A phenylalanine in a loop, with arginines close by, was the most distinctive residue of the site on the probable endolytic peptidoglycan transglycosylase RlpA, a bacterial protein. The binder was a helical minibinder of 67 residues.

Target: MAISKRSVAFGAALFACMPIAYSEAADVRSTGLASWYQLPGRTACGQRHNPDAMTAAHRNLPCGTRLRVTNLSNGRSAVVTVVDRGPFVRGRIVDVSRGVARQIGLIQRGVGRVQIARM

Starting binder: YDDAKWERLKERFKDDPEIRVLIERMERKKAEAARLQKLGGGYARRIRELIDEIDDFLDWLEEKEAQ

The two are predicted to dock like this:
Amino acid sequence: MAISKRSVAFGAALFACMPIAYSEAADVRSTGLASWYQLPGRTACGQRHNPDAMTAAHRNLPCGTRLRVTNLSNGRSAVVTVVDRGPFVRGRIVDVSRGVARQIGLIQRGVGRVQIARM
Amino acid sequence: YDDAKWERLKERFKDDPEIRVLIERMERKKAEAARLQKLGGGYARRIRELIDEIDDFLDWLEEKEAQ
Repeated sequence: MAISKRSVAFGAALFACMPIAYSEAADVRSTGLASWYQLPGRTACGQRHNPDAMTAAHRNLPCGTRLRVTNLSNGRSAVVTVVDRGPFVRGRIVDVSRGVARQIGLIQRGVGRVQIARM
Repeated sequence: YDDAKWERLKERFKDDPEIRVLIERMERKKAEAARLQKLGGGYARRIRELIDEIDDFLDWLEEKEAQ
């Protein structure tokens, strides 16, 4: 009885590679606080701030991004364009123009819970 | 916030036009906080809000730097 020699295979213990999920296309539905603002001068995206235009500030969404912002306390919403950076306040996910705040009923409270959804 | 970190990050991003606008905005907030501090009591909450905002901005800049 002869036992032939067999090839040595590299035994690499493969640990489970975390699959890289094809993801993040747009995690654009977020819930958080919003406030409204006016400012003199230009927005971070280079526009002159118009407080009555339907615009918003967001920390990271590209300039020109369209969002639906819904005030969760009353269900009112507006479509806005990202033209600015910020807010830089913990828990606040978006700041909106005065025009947006008027449409979604945020003027008097100044701060409220919203959902944002990328269009 | 840390003045040394502020000066380093301003220099790091001095040529980014979006960030320059934000830096100018935050410089005005720094000046306002300093002004309110000189007025004495009654402004502690507002001063803290301004400082916290500047700190959050610096953290955001560090995130951008790591990219």

At the start, the target's F88 lay against binder L22 and M26 from helix 2, and E53, D56, F57 and W60 from helix 3. Binder E18, V21 and L22 rested on target A44, while binder E18, R25 and D56 formed salt bridges with target R85, D84 and R59, respectively.

Every structure and outcome here was computed, with no assay behind it. Each step mutated the binder that was then the running best, and its mutations were carried forward only if the variant came out ahead.

## Step 1

The mutations were L to F at position 22 and W to A at position 60. Against the running best, this variant was predicted to bind far more weakly. No reliable pose emerged. Both binder residues had packed against target R85 and F88, so enlarging one while stripping the other of its ring may have spoiled a shared fit.

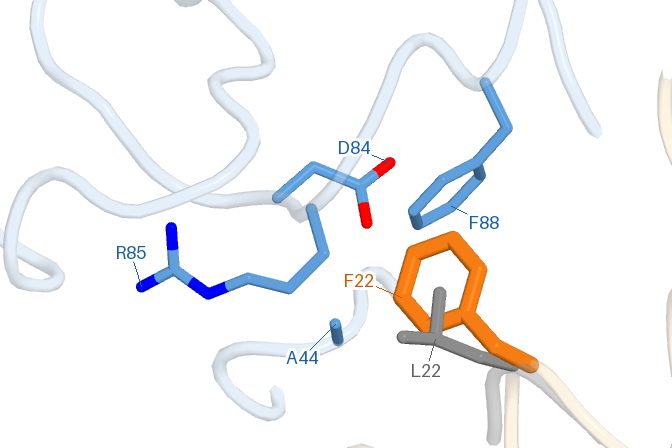
L to F at position 22 beside target A44, R85 and F88, overlaid on the earlier pose, with the old side chain gray, the new one orange and target residues blue. In every panel, a dashed line is a polar contact in that particular model; the discussion ignores those that don't recur across predictions.

## Step 2

This step combined E to K at position 18, E to D at position 53 and D to S at position 56. The short version: likely much worse binding. The complex could not be modelled with confidence. Lysine put a positive charge where the binder had paired with target R85, and the other mutations shortened side chains touching target F88. Any of these could have contributed.

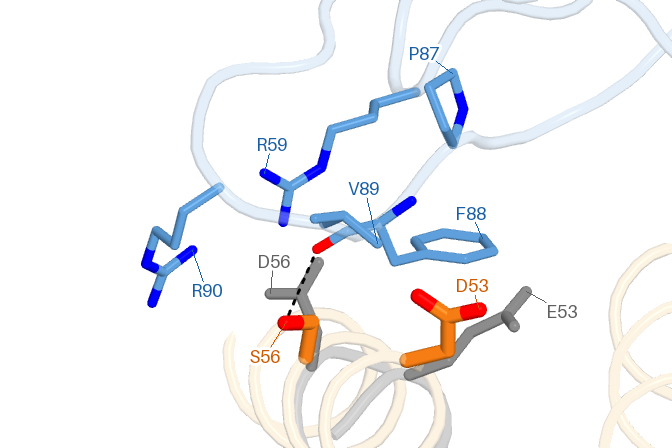
D to S at position 56 and E to D at position 53, near target R59, F88 and V89.

## Step 3

Helix 2 received L to P at position 22 and R to H at position 25. With these made, binding would probably be severely compromised. Proline kept the leucine's contacts, though it tends to distort helices. Histidine touched target L39 but lacked the arginine's salt bridge to target D84 and its hydrogen bond to the target's R42 backbone.

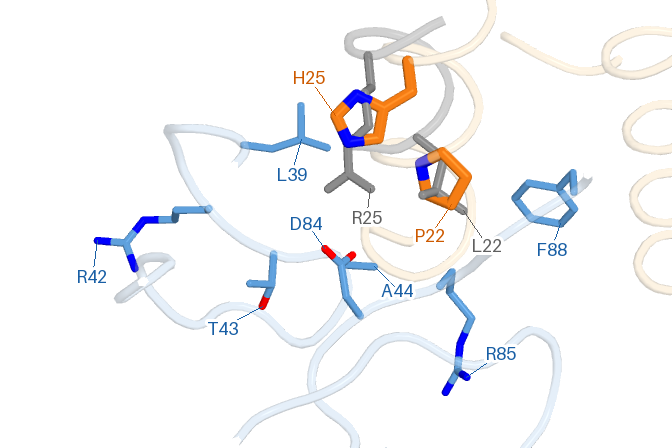
L to P at position 22 and R to H at position 25, with target L39, R42, A44 and D84.

## Step 4

The mutations were E to Q at position 18, G to A at position 42 and I to T at position 47. With these adopted, the target was expected to be held more tightly, and the variant became the running best.

Binder Q18 stayed on target A44 but gave up the salt bridge to target R85, and binder D56 lost its hydrogen bond to the target's V89 backbone. Binder positions 42, in a loop, and 47, in helix 3, made no lasting contact. The contacts did not explain the gain.

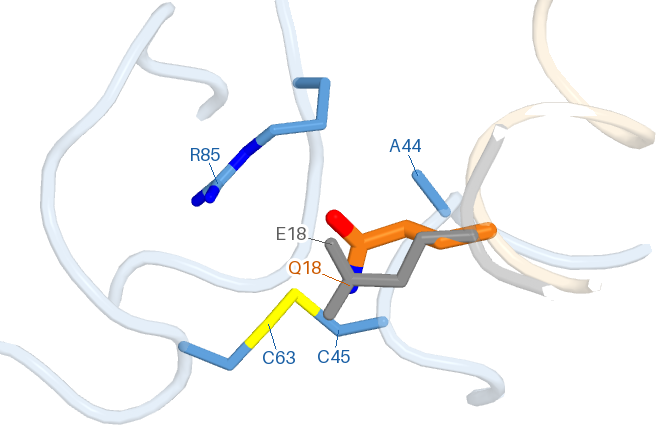
E to Q at position 18, near target A44, C45, C63 and R85.

## Step 5

Helix 2 took Q to V at position 18, R to E at position 25 and M to N at position 26. Following these mutations, predicted binding was far weaker. The variant found no dependable placement. Glutamate would face the like charge of target D84, and asparagine offered target F88 a smaller, more polar neighbour than methionine.

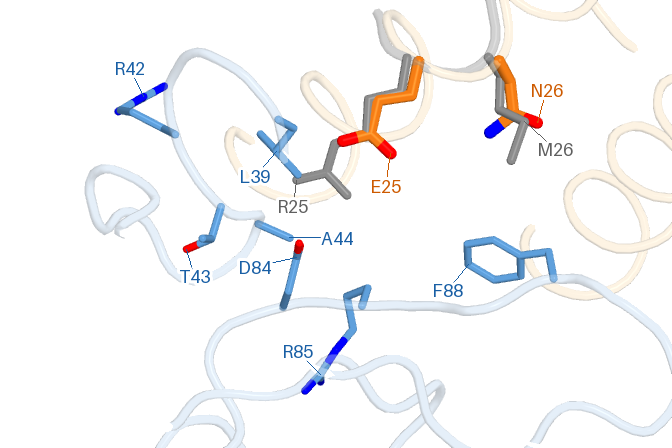
R to E at position 25 and M to N at position 26, overlaid on the earlier pose near target R42, D84 and F88.

## Step 6

This step paired V to N at position 21 with K to Y at position 64. Beside the running best, the variant was predicted to bind more weakly. Binder N21 left target A44 and hydrogen-bonded to the target's R42 backbone, while binder R25 lost its own bond to that backbone, suggesting competition. Tyrosine dropped the hydrogen bond that binder K64 had made to target N60, and binder D56 lost its salt bridge to target R59.

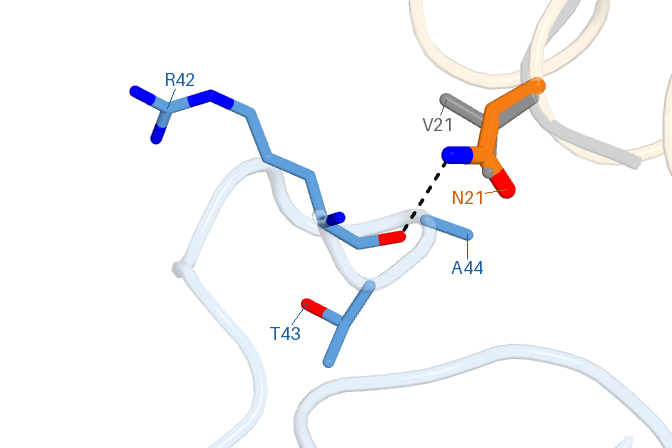
V to N at position 21, beside target R42, T43 and A44.

## Step 7

The mutations were Q to N at position 18, L to D at position 22 and F to V at position 57. In short, much worse binding was likely. Binder N18 and D22 made polar contacts with target R85, but neither packed on target A44. Binder V57 still reached target F88, whereas binder positions 22, 26 and 53 no longer did. The new salt bridge from D22 apparently could not replace that packing.

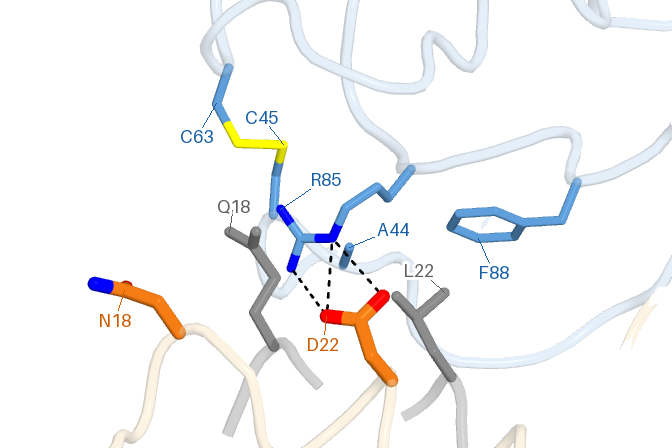
L to D at position 22 and Q to N at position 18, with target A44, R85 and F88.

## Step 8

This step made Q to M at position 37 and D to T at position 56. Binding would probably be about unchanged. Binder position 37 had no steady contact either way. Binder T56 kept the packing on target F88 without the salt bridge to target R59, which suggested that this charge pair was dispensable.

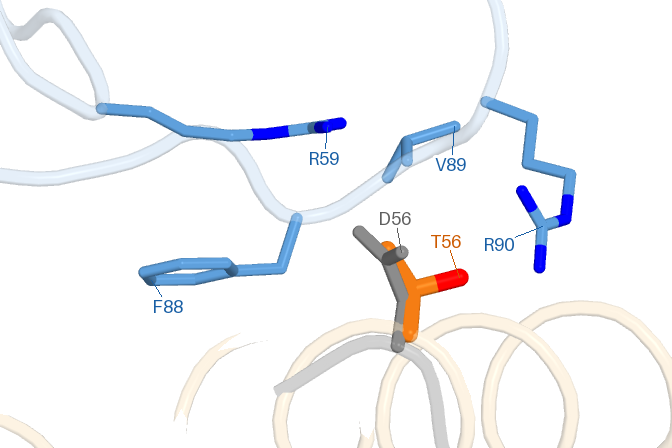
D to T at position 56, near target R59, F88, V89 and R90.

## Step 9

The mutations were L to F at position 22 and F to M at position 57. The target was expected to be held far more weakly. No trustworthy pose was available to explain it, though both original side chains had touched target F88, and moving aromatic bulk from one helix to the other may have disrupted that fit.

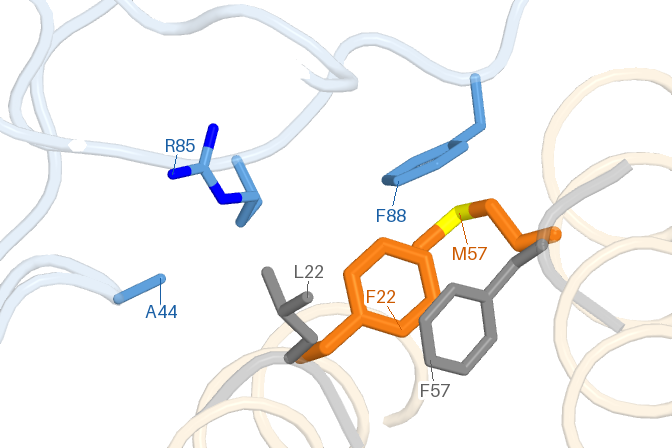
L to F at position 22 and F to M at position 57, with target A44, R85 and F88.

## Step 10

Helix 2 received Q to D at position 18 and L to W at position 22. Afterwards, modelled binding was far weaker. Binder W22 hydrogen-bonded to target D84 and the target's R85 backbone, and packed along target R85, G86 and F88. However, it left target A44, which binder D18 only grazed. The larger ring may have gained its contacts at the cost of seating the helix on that alanine.

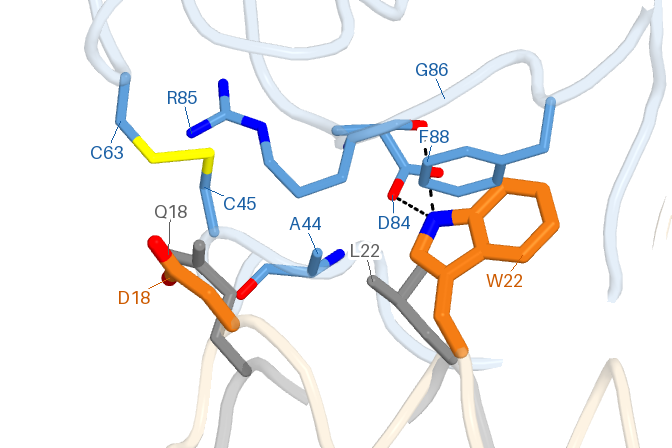
L to W at position 22 and Q to D at position 18, among target A44, D84, R85, G86 and F88.

## Step 11

Helix 3 received D to E at position 52 and D to I at position 56. This variant was predicted to bind tighter than the running best, and replaced it.

The longer binder E52 reached target R90 for a salt bridge, where aspartate had made no steady contact. Binder I56 gave up the pairing with target R59 but extended its packing from target F88 to V89 and R90. Binder W60 also settled against target R59. Isoleucine plausibly suited this stretch because a ring, a valine and an arginine's carbon chain together offer a nonpolar surface.

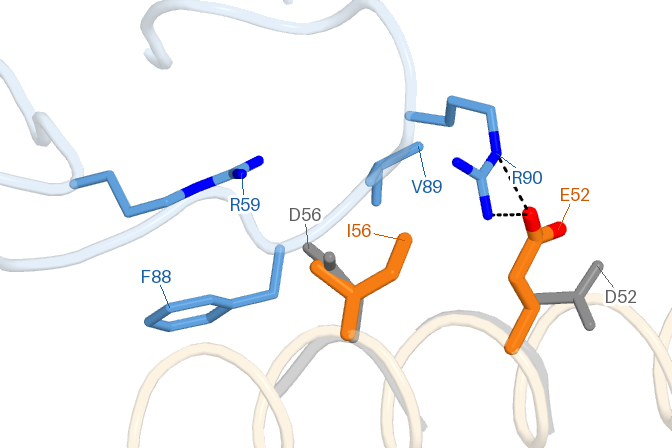
D to I at position 56 and D to E at position 52, with target R59, F88, V89 and R90.

## Step 12

The mutations were E to K at position 53, I to L at position 56 and F to M at position 57. The short version: likely worse binding. Binder L56 and M57 kept their predecessors' partners. Binder K53 retained target V89 but lost F88, and binder L22 slipped off target A44. Looser packing or added positive charge near the target's arginines could have been responsible.

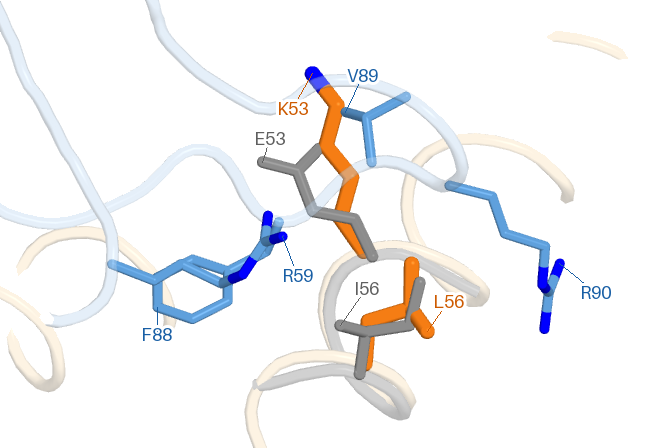
I to L at position 56 and E to K at position 53, near target F88, V89 and R90.

## Step 13

This step combined R to Y at position 25, E to Q at position 52 and E to A at position 53. Binding would probably suffer badly. Binder Y25 only brushed target L39, losing the bonds to target R42 and D84, and binder Q52 no longer held target R90. Binder A53 scarcely reached target F88, and binder M26 lost it too. Both charge pairing and packing had thinned.

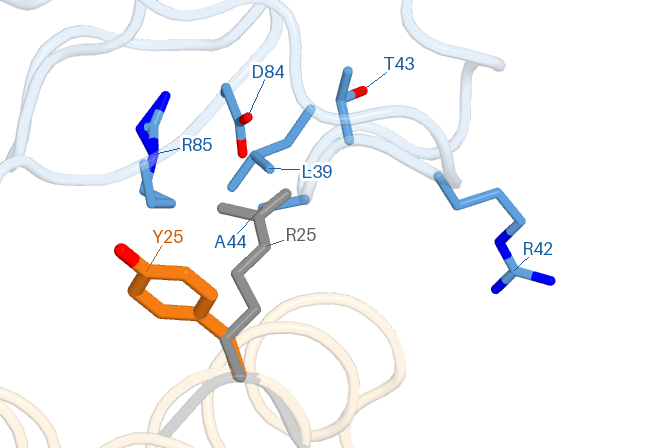
R to Y at position 25, with target L39, R42 and D84.

## Step 14

The mutations were L to F at position 22, E to R at position 52 and K to M at position 64. The predicted hold on the target was far weaker. Binder F22 kept the leucine's partners and added target G86, so its contacts showed no obvious fault. Binder R52 replaced a salt bridge with a like charge beside target R90, and binder M64 could not keep the hydrogen bond to target N60.

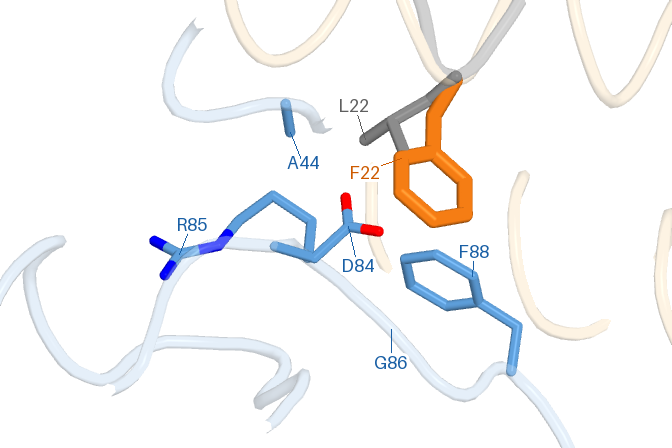
L to F at position 22, beside target A44, R85, G86 and F88.

## Step 15

This step paired L to D at position 22 with W to K at position 60. Following these, the binder was computed to bind far more weakly. It took a different pose, with binder D22 bonded to the backbone of target Q38 and L39, and binder K60 just skimming target P40. Charging both hydrophobic positions seemed to have dislodged it from target R85 and F88.

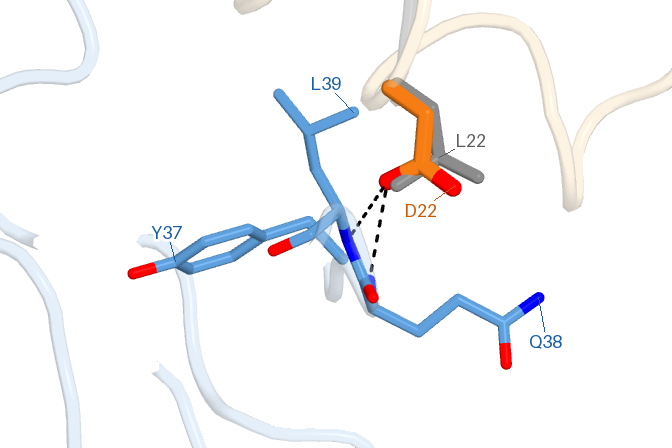
L to D at position 22 near target Y37, Q38 and L39, with the old binder overlaid on the new pose.

## Step 16

The mutations were E to Q at position 7, Q to E at position 18 and M to F at position 26. Variant and running best were predicted to bind about the same. Binder position 7 stayed off the interface. Binder E18 packed on target A44 without regaining its salt bridge, so glutamine there did not seem essential. Binder F26 kept contact with target F88, although binder L22 lost it.

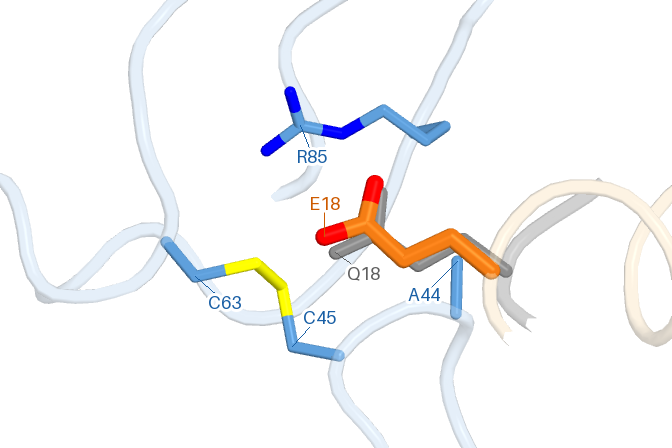
Q to E at position 18, near target A44, C45, C63 and R85.

## Step 17

Helix 2 took Q to L at position 18 and L to F at position 22. In brief, binding was likely much worse. Binder L18 shifted to target C45, and binder F22 kept only target R85 and F88. As in steps 7 and 10, neither position packed on target A44, so added hydrophobicity apparently did not make up for the altered fit.

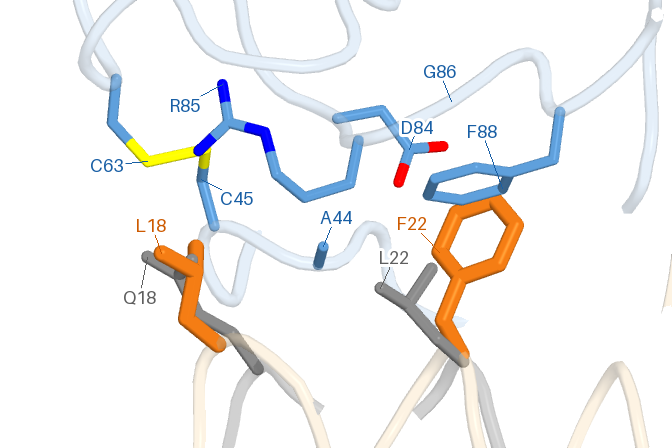
L to F at position 22 and Q to L at position 18, with target A44, C45, R85 and F88.

## Step 18

This step made L to F at position 22, F to L at position 57 and K to G at position 64. Binding would probably be heavily compromised. The pose was too uncertain to interpret. The mutations reshaped the binder's surface facing target F88 and removed the side chain bonded to target N60, and glycine may also have loosened helix 3.

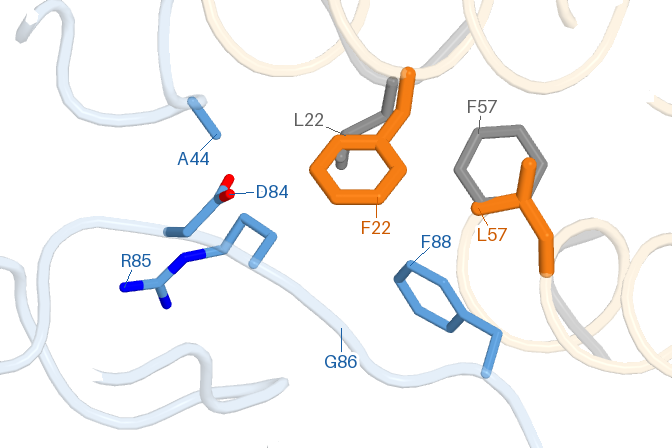
L to F at position 22 and F to L at position 57, near target A44, R85 and F88.

## Step 19

The mutations were V to T at position 21 and E to Q at position 52. The target was expected to be held about equally tightly. Threonine, shaped much like valine, kept the binder's packing on target A44. Binder Q52 hardly touched target R90, so that salt bridge appeared optional. This pointed to I56 as the likelier source of the gain in step 11, though it was never tested alone.

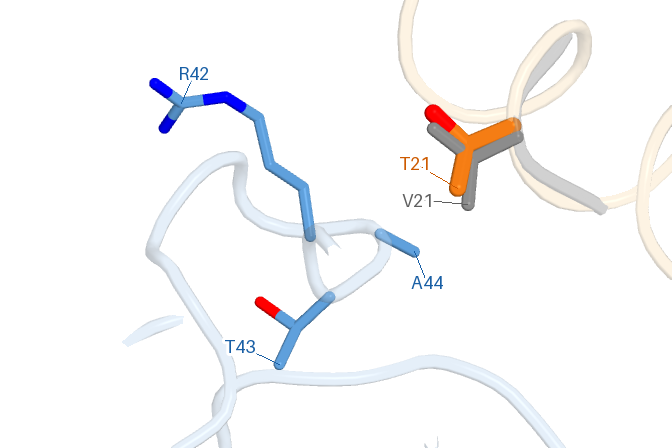
V to T at position 21, beside target R42, T43 and A44.

## What the target wants

The overall best came from step 11, with a confidently modelled interface and better predicted binding than the start. It carried Q18, A42 and T47 from step 4, plus E52 and I56.

Final binder: YDDAKWERLKERFKDDPQIRVLIERMERKKAEAARLQKLGGAYARRTRELIEEIDIFLDWLEEKEAQ

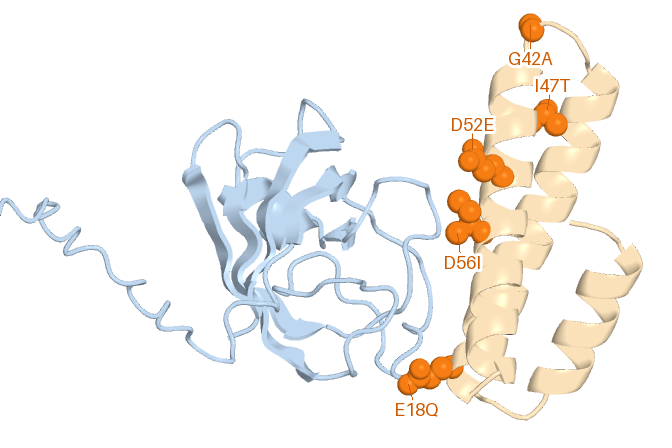
The final complex, with the target pale blue, the binder pale orange and the side chains changed from the start as orange spheres.

Because mutations always came in groups, preferences at single positions remained inferences. The predictions favored enclosing target F88 with binder L22, M26, E53, I56, F57 and W60. Leucine at position 22 bridged target A44, R85 and F88, and every variant replacing it, whether with an aromatic residue, aspartate or proline, fared far worse. Isoleucine at position 56 extended the packing to target V89 and R90, and position 26 tolerated phenylalanine. Variants that gave up the aromatic ring at position 57 or 60 all fell behind.

Around that core, the predictions favored binder R25 against target D84 and the R42 backbone, and binder W60 and K64 hydrogen-bonded to target N60. Target A44 suited glutamine or glutamate at position 18 and valine or threonine at position 21. They disfavored losing that packing, placing positive charge at positions 18, 52 or 53, and trading nonpolar contact at the centre for charge. Salt bridges to the target's arginines appeared to matter less than a close fit around its phenylalanine.